The target is an archaeal protein annotated as containing the RBP11-like dimerisation domain of DNA-directed RNA polymerase, and the sequence here may be just one domain of it. The site spans its N-terminal residues and neighboring strands and helices, mixing hydrophobic side chains with several lysines.

Target sequence: MIKMEKVVFEKNKIKLMFKPFDQGMLNAINKKIWEDKSVKKSGFQVTHPEVGEAIFTLETEKTDAKKVWNNAVAELKKQFKEISN

Starting binder, a 125-residue nanobody: QVQLVETGGGLVQAGGSLRLSCAASGRTFSIHNMAWFRQAPGTEREFVALIDPVDDTEYADSVKGRFVISRDNDKNMAYLQMNSLKSEDTAIYYCGAGGLLILSDNPRPDSYDYWGQGTQVTVSS

Computed backbone of the complex, before any changes:
Amino acid sequence: MIKMEKVVFEKNKIKLMFKPFDQGMLNAINKKIWEDKSVKKSGFQVTHPEVGEAIFTLETEKTDAKKVWNNAVAELKKQFKEISN
Amino acid sequence: QVQLVETGGGLVQAGGSLRLSCAASGRTFSIHNMAWFRQAPGTEREFVALIDPVDDTEYADSVKGRFVISRDNDKNMAYLQMNSLKSEDTAIYYCGAGGLLILSDNPRPDSYDYWGQGTQVTVSS
Repeated sequence: MIKMEKVVFEKNKIKLMFKPFDQGMLNAINKKIWEDKSVKKSGFQVTHPEVGEAIFTLETEKTDAKKVWNNAVAELKKQFKEISN
Repeated sequence: QVQLVETGGGLVQAGGSLRLSCAASGRTFSIHNMAWFRQAPGTEREFVALIDPVDDTEYADSVKGRFVISRDNDKNMAYLQMNSLKSEDTAIYYCGAGGLLILSDNPRPDSYDYWGQGTQVTVSS
């Protein structure tokens, strides 16, 4: 079962824990996020490789970080459907 | 592909309570945004409540303080506890599953890709 938890949840800064994480998925989301001009920091780090835990960090200037995340995930939704079988 | 089946609807007196259940299929249930919408005859589907992958919730103003949404990821279930029911709560209630990894934000019906068949809730005075 994929677990997703909030670690930090502020207007311009979110940190999300994934366990297990999918490196391809997080890389694709991160690439899409950086297309938004309001992004200050974005990326993920593996924190506990033995259990597949990673933390994704997103910081934005003015735009709500949650909105930036949701837009990126929504843009990839088509791609995920075409790949997932 | 997510399949959703609602249960728990029925007839209840005003002031009463019901709990709706939404059974979901699929391996990604825990990371879907899940929501309840309702529709009375002659109206459009109306947002009721949502719970996102990090368990943040939102409620329509008309149900705040009376309804509680929850989820059980081990059982692939979402729930809507409806308390202090009023006649205006009479509707078909639909469970919806949104896109993967979507965090809570102003929900609209077109944000949800999968829907159950609905369960009727009737509140008599």

Numbering is sequential along each chain, with no antibody scheme. All structures and outcomes here are computed, not measured. Each trial makes one replacement in the incumbent, the best design so far.

## Trial 1: Ser104Trp

The binder's Ser104, in CDR3, hydrogen bonds to target Lys66 through both backbone and side chain. With tryptophan there, the design ranks far worse than the incumbent. No reliable pose emerges, perhaps because the indole is too bulky and cannot reproduce the hydroxyl's bond.

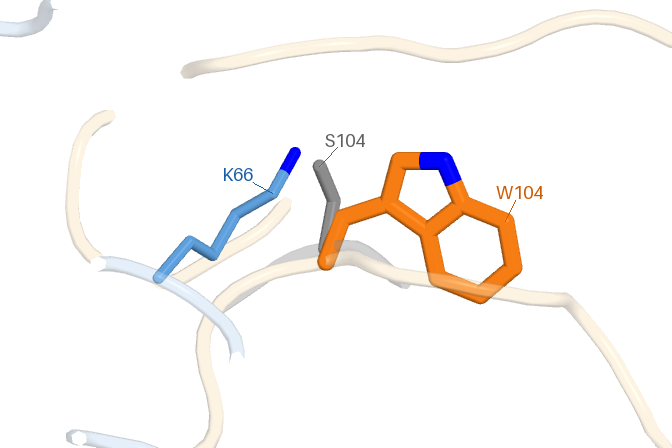
Ser104Trp beside target Lys66, with the old side chain gray, the new one orange and target residues blue, as in all close-ups. Each close-up shows one of several predicted models, with close polar atoms joined by dashes; a bond that most other predictions lack is treated as absent in the text.

## Trial 2: Leu101Gln

Leu101 in CDR3 rests against target Met4, Met25 and Val73, with a backbone hydrogen bond to Trp69. The calculation strongly disfavors glutamine. It cannot place this variant with confidence, and a likely cause is the cost of burying an amide among greasy side chains.

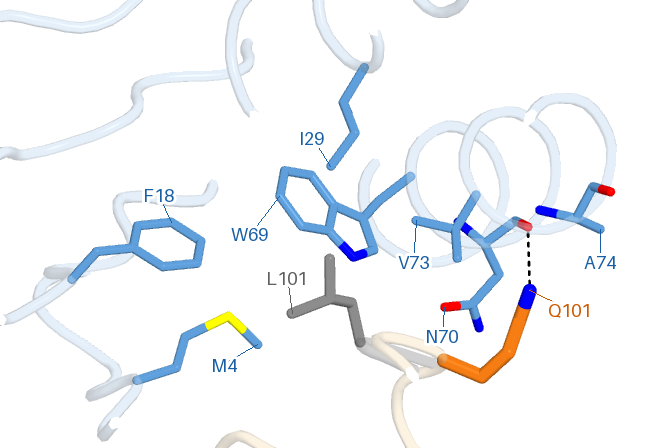
Leu101Gln with target Met4, Trp69, Val73 and nearby residues.

## Trial 3: Ser30Arg

In CDR1, Ser30 touches target Met1 and hydrogen bonds to the backbone of Ile2. The arginine variant is predicted to bind much worse, and its pose is uncertain. A long, charged side chain probably cannot stand in for a short hydroxyl so close to the target's backbone.

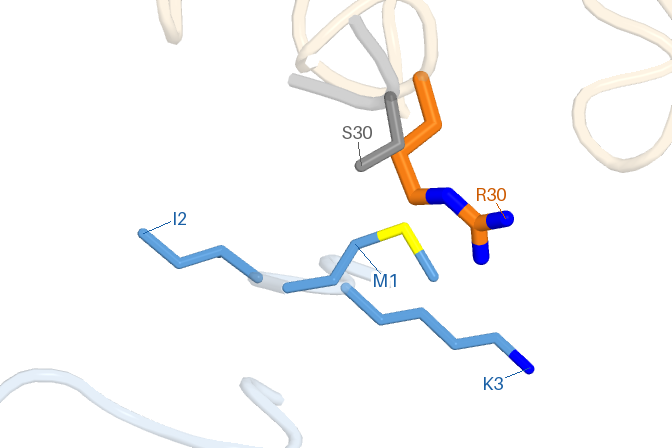
Ser30Arg with target Met1, Ile2 and Lys3.

## Trial 4: Val54Gln

Val54 in CDR2 lies on the target strand carrying Met4, Glu5 and Lys6. Glutamine ranks far worse, with no dependable model of the complex. Valine's compact, nonpolar shape may suit this strand better than a longer polar group does.

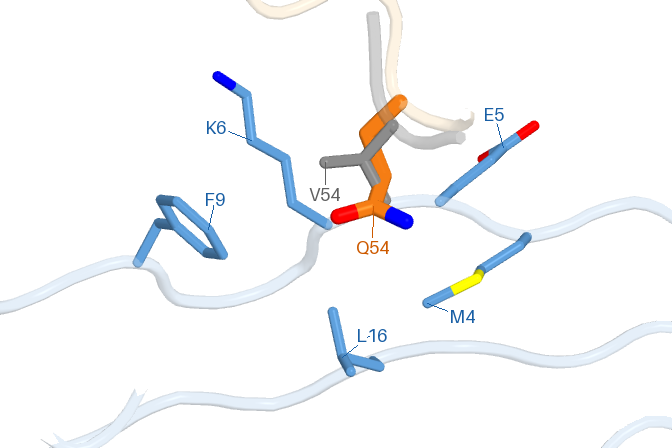
Val54Gln laid onto the earlier design's pose, with target Met4, Glu5, Lys6, Phe9 and Leu16.

## Trial 5: Ser30Trp

This replacement puts an aromatic ring in place of the serine that contacts target Met1 and bonds to the Ile2 backbone. It is heavily disfavored by the calculation. Trp30 lies against both target residues, but the hydrogen bond is gone, and the added packing apparently does not make up for it.

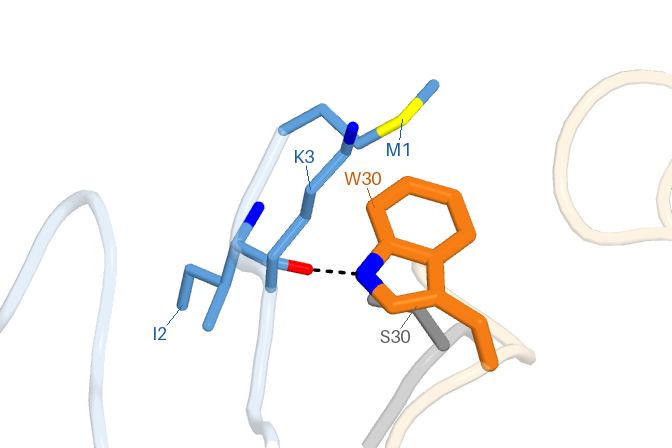
Ser30Trp with target Met1, Ile2 and Lys3.

## Trial 6: Ser30Leu

Leucine offers a smaller hydrophobic replacement for the same serine, next to target Met1 and Ile2. Predicted binding is far worse than the incumbent's. Leu30 keeps only the Met1 contact, again suggesting that the bond to the target's backbone matters.

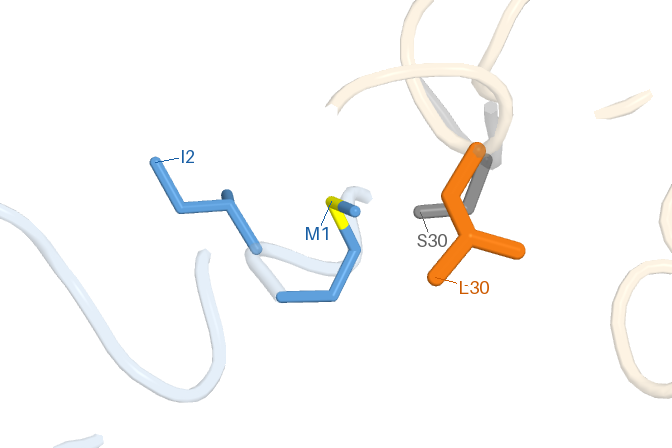
Ser30Leu with target Met1 and Ile2.

## Trial 7: Leu103Ser

Leu103 in CDR3 sits against target Phe9, Lys66 and Trp69, and its backbone hydrogen bonds to Asn70. The serine variant ranks better and becomes the incumbent.

Ser103 only grazes target Lys66 and Asn70, but the pose shifts. The binder's Leu100 takes over from Leu101 both the Met25 contact and the backbone bond to Trp69. Gly99 gains a backbone bond to target Lys77, while Ile102 stops packing against Asn70. The benefit probably comes from this reseating of CDR3 more than from any contact the serine makes.

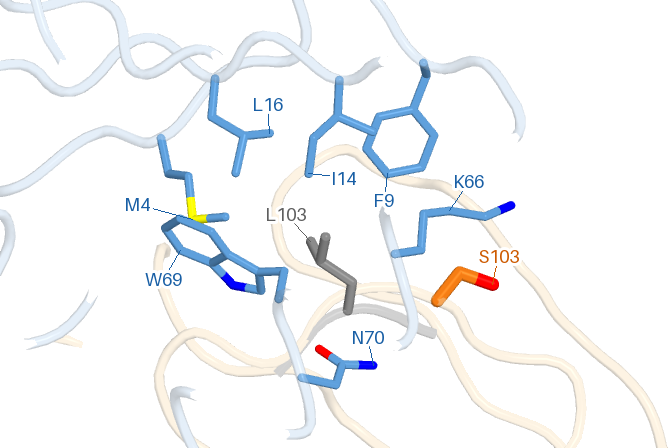
Leu103Ser with target Phe9, Lys66, Trp69, Asn70 and nearby residues.

## Trial 8: Leu100Asn

The binder's Leu100 now touches target Met25 and Val73 and bonds to Trp69 through its backbone. Asparagine is predicted to bind far worse, and no trustworthy pose is found. As in trial 2, this patch seems to reject a polar amide, whichever binder position faces it.

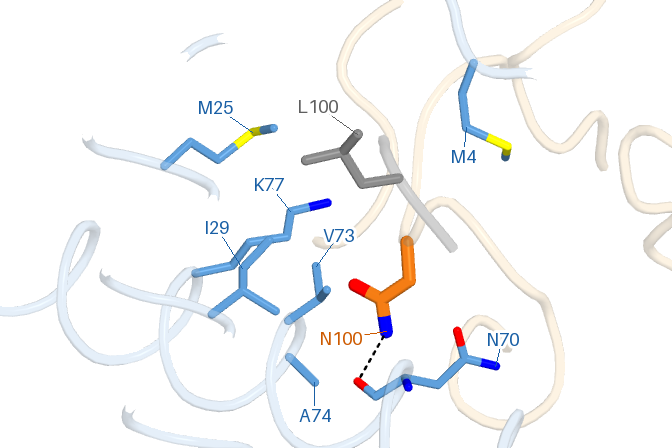
Leu100Asn with target Met25, Val73 and surrounding residues.

## Trial 9: Ile31Tyr

Ile31 in CDR1 makes hydrophobic contact with target Ile2 and Met4. Tyrosine drops the design far down the ranking. The model settles on no convincing arrangement, possibly because the rigid ring needs more room than the N-terminal segment leaves.

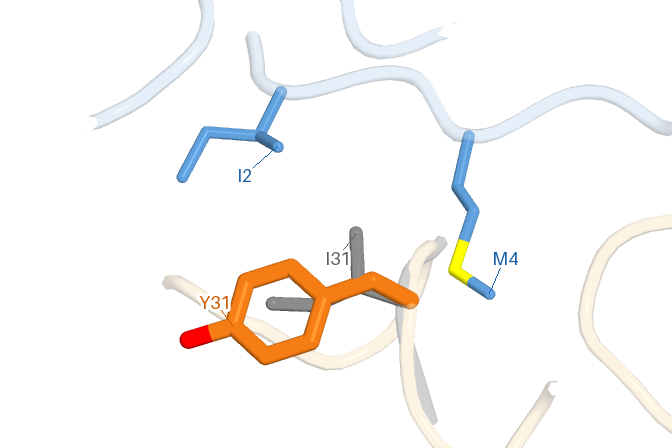
Ile31Tyr laid onto the earlier design's pose, with target Ile2 and Met4.

## Trial 10: Val54Ile

In the incumbent, Val54 reaches target Phe9 as well as Met4, Glu5 and Lys6. Isoleucine, one carbon larger, ranks worse. It keeps all of those partners, but the binder's nearby Asp56 loses its contact with Phe9. Together with the glutamine result, this suggests a snug site with little room beyond valine.

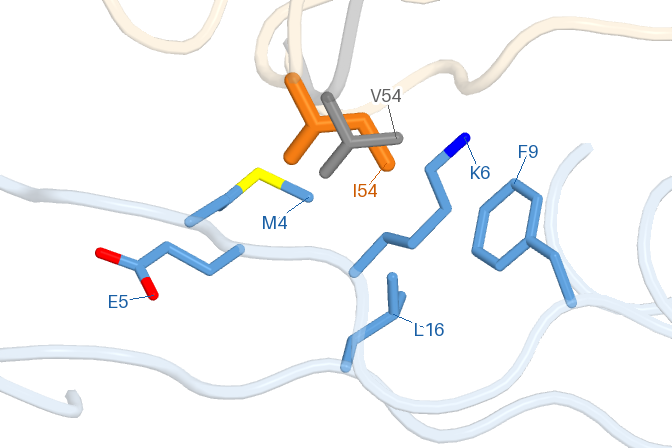
Val54Ile with target Met4, Glu5, Lys6, Phe9 and Leu16.

## Trial 11: Asp56Glu

Asp56 in CDR2 touches target Phe9, though it no longer makes the starting design's salt bridge to Lys6. The calculation favors glutamate, which is carried forward alongside Ser103. Glu56 keeps the Phe9 contact, lies against Lys6 and forms a salt bridge with it. The extra methylene plausibly gives the carboxylate the reach it needs in the shifted pose.

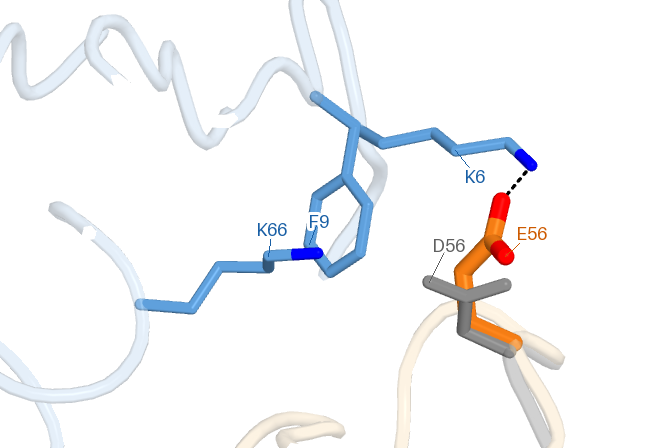
Asp56Glu with target Lys6, Phe9 and Lys66.

## Trial 12: Ile102Gly

Ile102 in CDR3 now holds the place Leu103 once had, against target Phe9, Lys66 and Trp69, with a backbone bond to Asn70. With glycine, the design is predicted to bind much worse and has no credible pose. Removing the side chain presumably empties this pocket and loosens the loop.

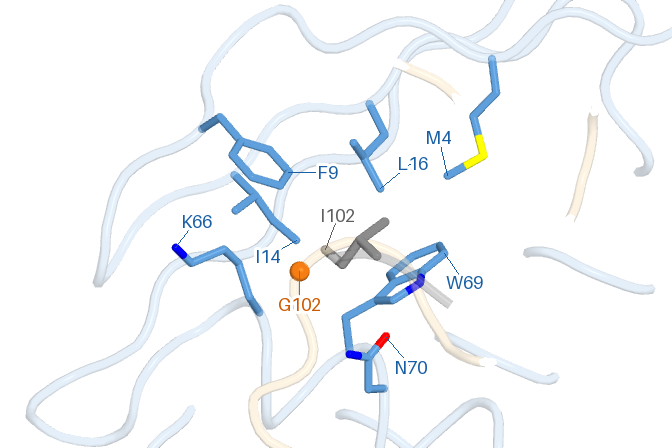
Ile102Gly laid onto the earlier design's pose, with target Phe9, Lys66, Trp69, Asn70 and nearby residues.

## Trial 13: Ile102Leu

Here the isoleucine that contacts target Phe9, Lys66 and Trp69 and bonds to Asn70 gives way to its isomer. Leucine ranks better, joining Ser103 and Glu56 in the incumbent. It has the same partners, and the binder's Asp105 even loses a salt bridge to target Lys67, so the contacts do not explain the gain. Branching one carbon farther from the backbone may simply fit better.

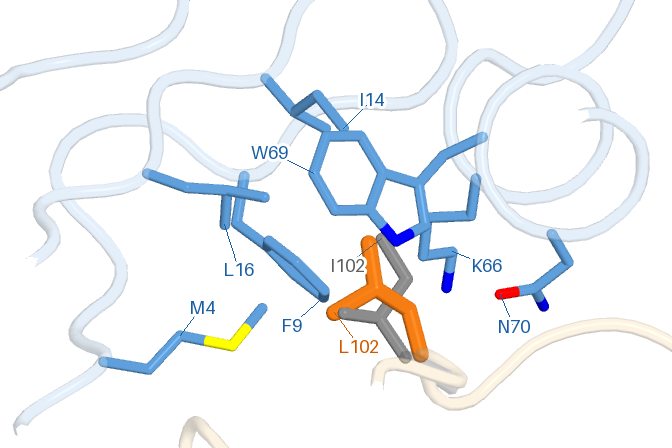
Ile102Leu with target Phe9, Lys66, Trp69, Asn70 and nearby residues.

## Trial 14: Leu102Glu

This replacement puts a negative charge where Leu102 meets target Phe9, Lys66 and Trp69 and bonds to Asn70. The variant is strongly disfavored by the calculation, which leaves its placement unresolved. Although Lys66 is close, burying a carboxylate beside aromatic rings likely costs more than a salt bridge could return.

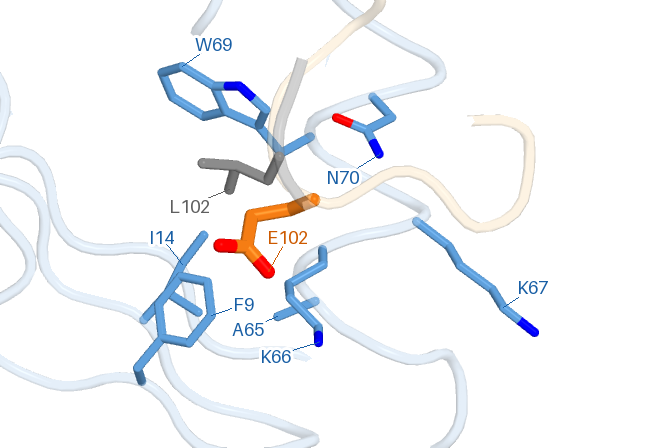
Leu102Glu laid onto the earlier design's pose, with target Phe9, Lys66, Trp69, Asn70 and nearby residues.

## Trial 15: Ser30Met

Ser30 still touches target Met1 and hydrogen bonds to the Ile2 backbone. Flexible, nonpolar methionine ranks far worse. Met30 merely brushes target Met1, Ile2 and Met25, while the binder's Ile31 loses Ile2 and its framework Asn73 loses Met1. Every replacement tried here is larger than serine and lacks its hydroxyl, so size and lost bonding could both contribute.

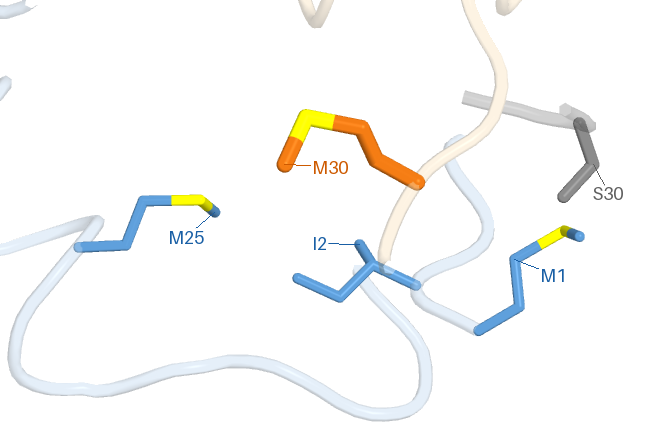
Ser30Met with the old binder laid onto the new pose, beside target Met1, Ile2 and Met25.

## Trial 16: Ser103Thr

The binder's Ser103 makes only glancing contact with target Phe9 and Lys66. Threonine ranks about the same, so the incumbent keeps serine. Thr103 sits more firmly against both residues, but that extra contact seems to count for little.

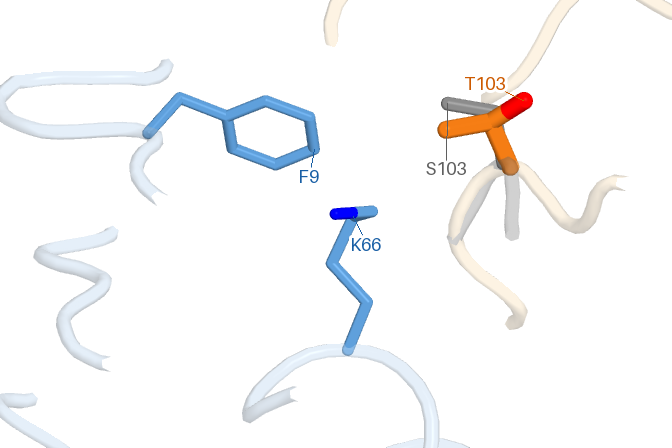
Ser103Thr with target Phe9 and Lys66.

## Trial 17: Asp105Glu

Asp105 in CDR3 is only lightly in touch with target Lys67. Predicted binding is essentially unchanged with glutamate, and aspartate stays. Glu105 has no consistent target partner, which suggests a peripheral position where a longer acid gains nothing.

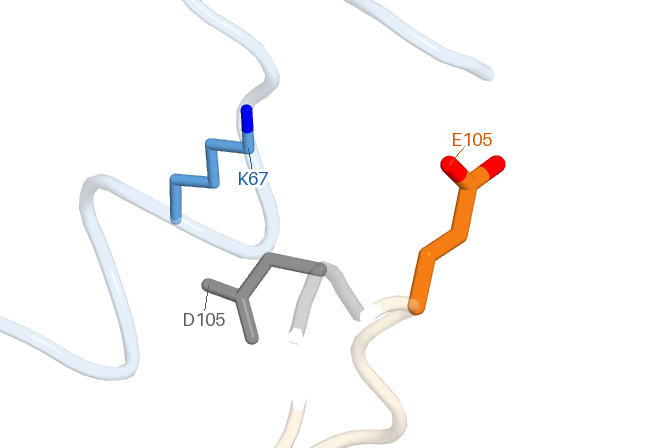
Asp105Glu with target Lys67.

## Trial 18: Leu102Trp

Tryptophan brings a much larger hydrophobe to the spot where Leu102 contacts target Phe9, Lys66 and Trp69 and bonds to Asn70. The design ranks far worse. Trp102 keeps those interactions and adds packing against Met4, Leu16 and Asn70. Meanwhile, the binder's Leu100 gains contact with Met4 and Val54 loses it. The ring may overfill the pocket and disturb its neighbors, despite touching more of the target.

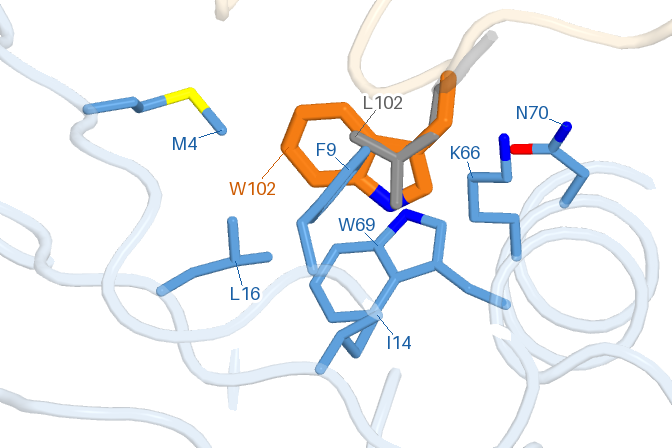
Leu102Trp with target Met4, Phe9, Leu16, Lys66, Trp69, Asn70 and Ile14.

## What the predictions favor

The best design is the incumbent from trial 13, carrying Leu103Ser, Asp56Glu and Ile102Leu. It ranks far better than the start, and its interface is predicted with confidence.

Final sequence: QVQLVETGGGLVQAGGSLRLSCAASGRTFSIHNMAWFRQAPGTEREFVALIDPVDETEYADSVKGRFVISRDNDKNMAYLQMNSLKSEDTAIYYCGAGGLLLSSDNPRPDSYDYWGQGTQVTVSS

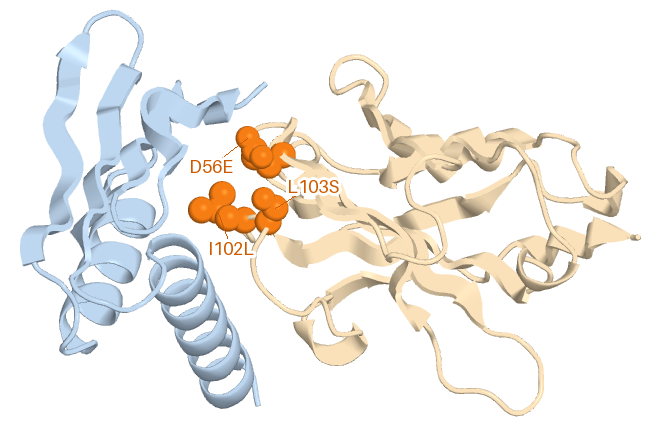
The whole final complex, with the target pale blue, the binder pale orange and the side chains that differ from the start as orange spheres.

The predictions favor medium-sized aliphatic side chains at two CDR3 positions. The binder's Leu100 covers target Met25 and Val73, while Leu102 fits against Phe9, Lys66 and Trp69. Backbone hydrogen bonds from Gly99, Leu100 and Leu102 to target Lys77, Trp69 and Asn70, respectively, tie the loop to the helix. At position 103, serine is favored over the original leucine, apparently because it lets the loop reseat, and threonine does about as well.

Along the target's N-terminal stretch, the calculation prefers compact binder residues: Ser30 for the Ile2 backbone, Ile31 against Ile2, and Val54 on the strand beside Pro53. Acids suit the lysines when they can reach them, as Glu56 does with target Lys6 and Asp113, never varied here, does with Lys77.

The replacements to avoid, by these predictions, are polar or charged groups in the hydrophobic sites, glycine at 102, and added bulk at 30, 31, 54 or 102. Throughout, a close fit appears to matter more than a longer list of contacts.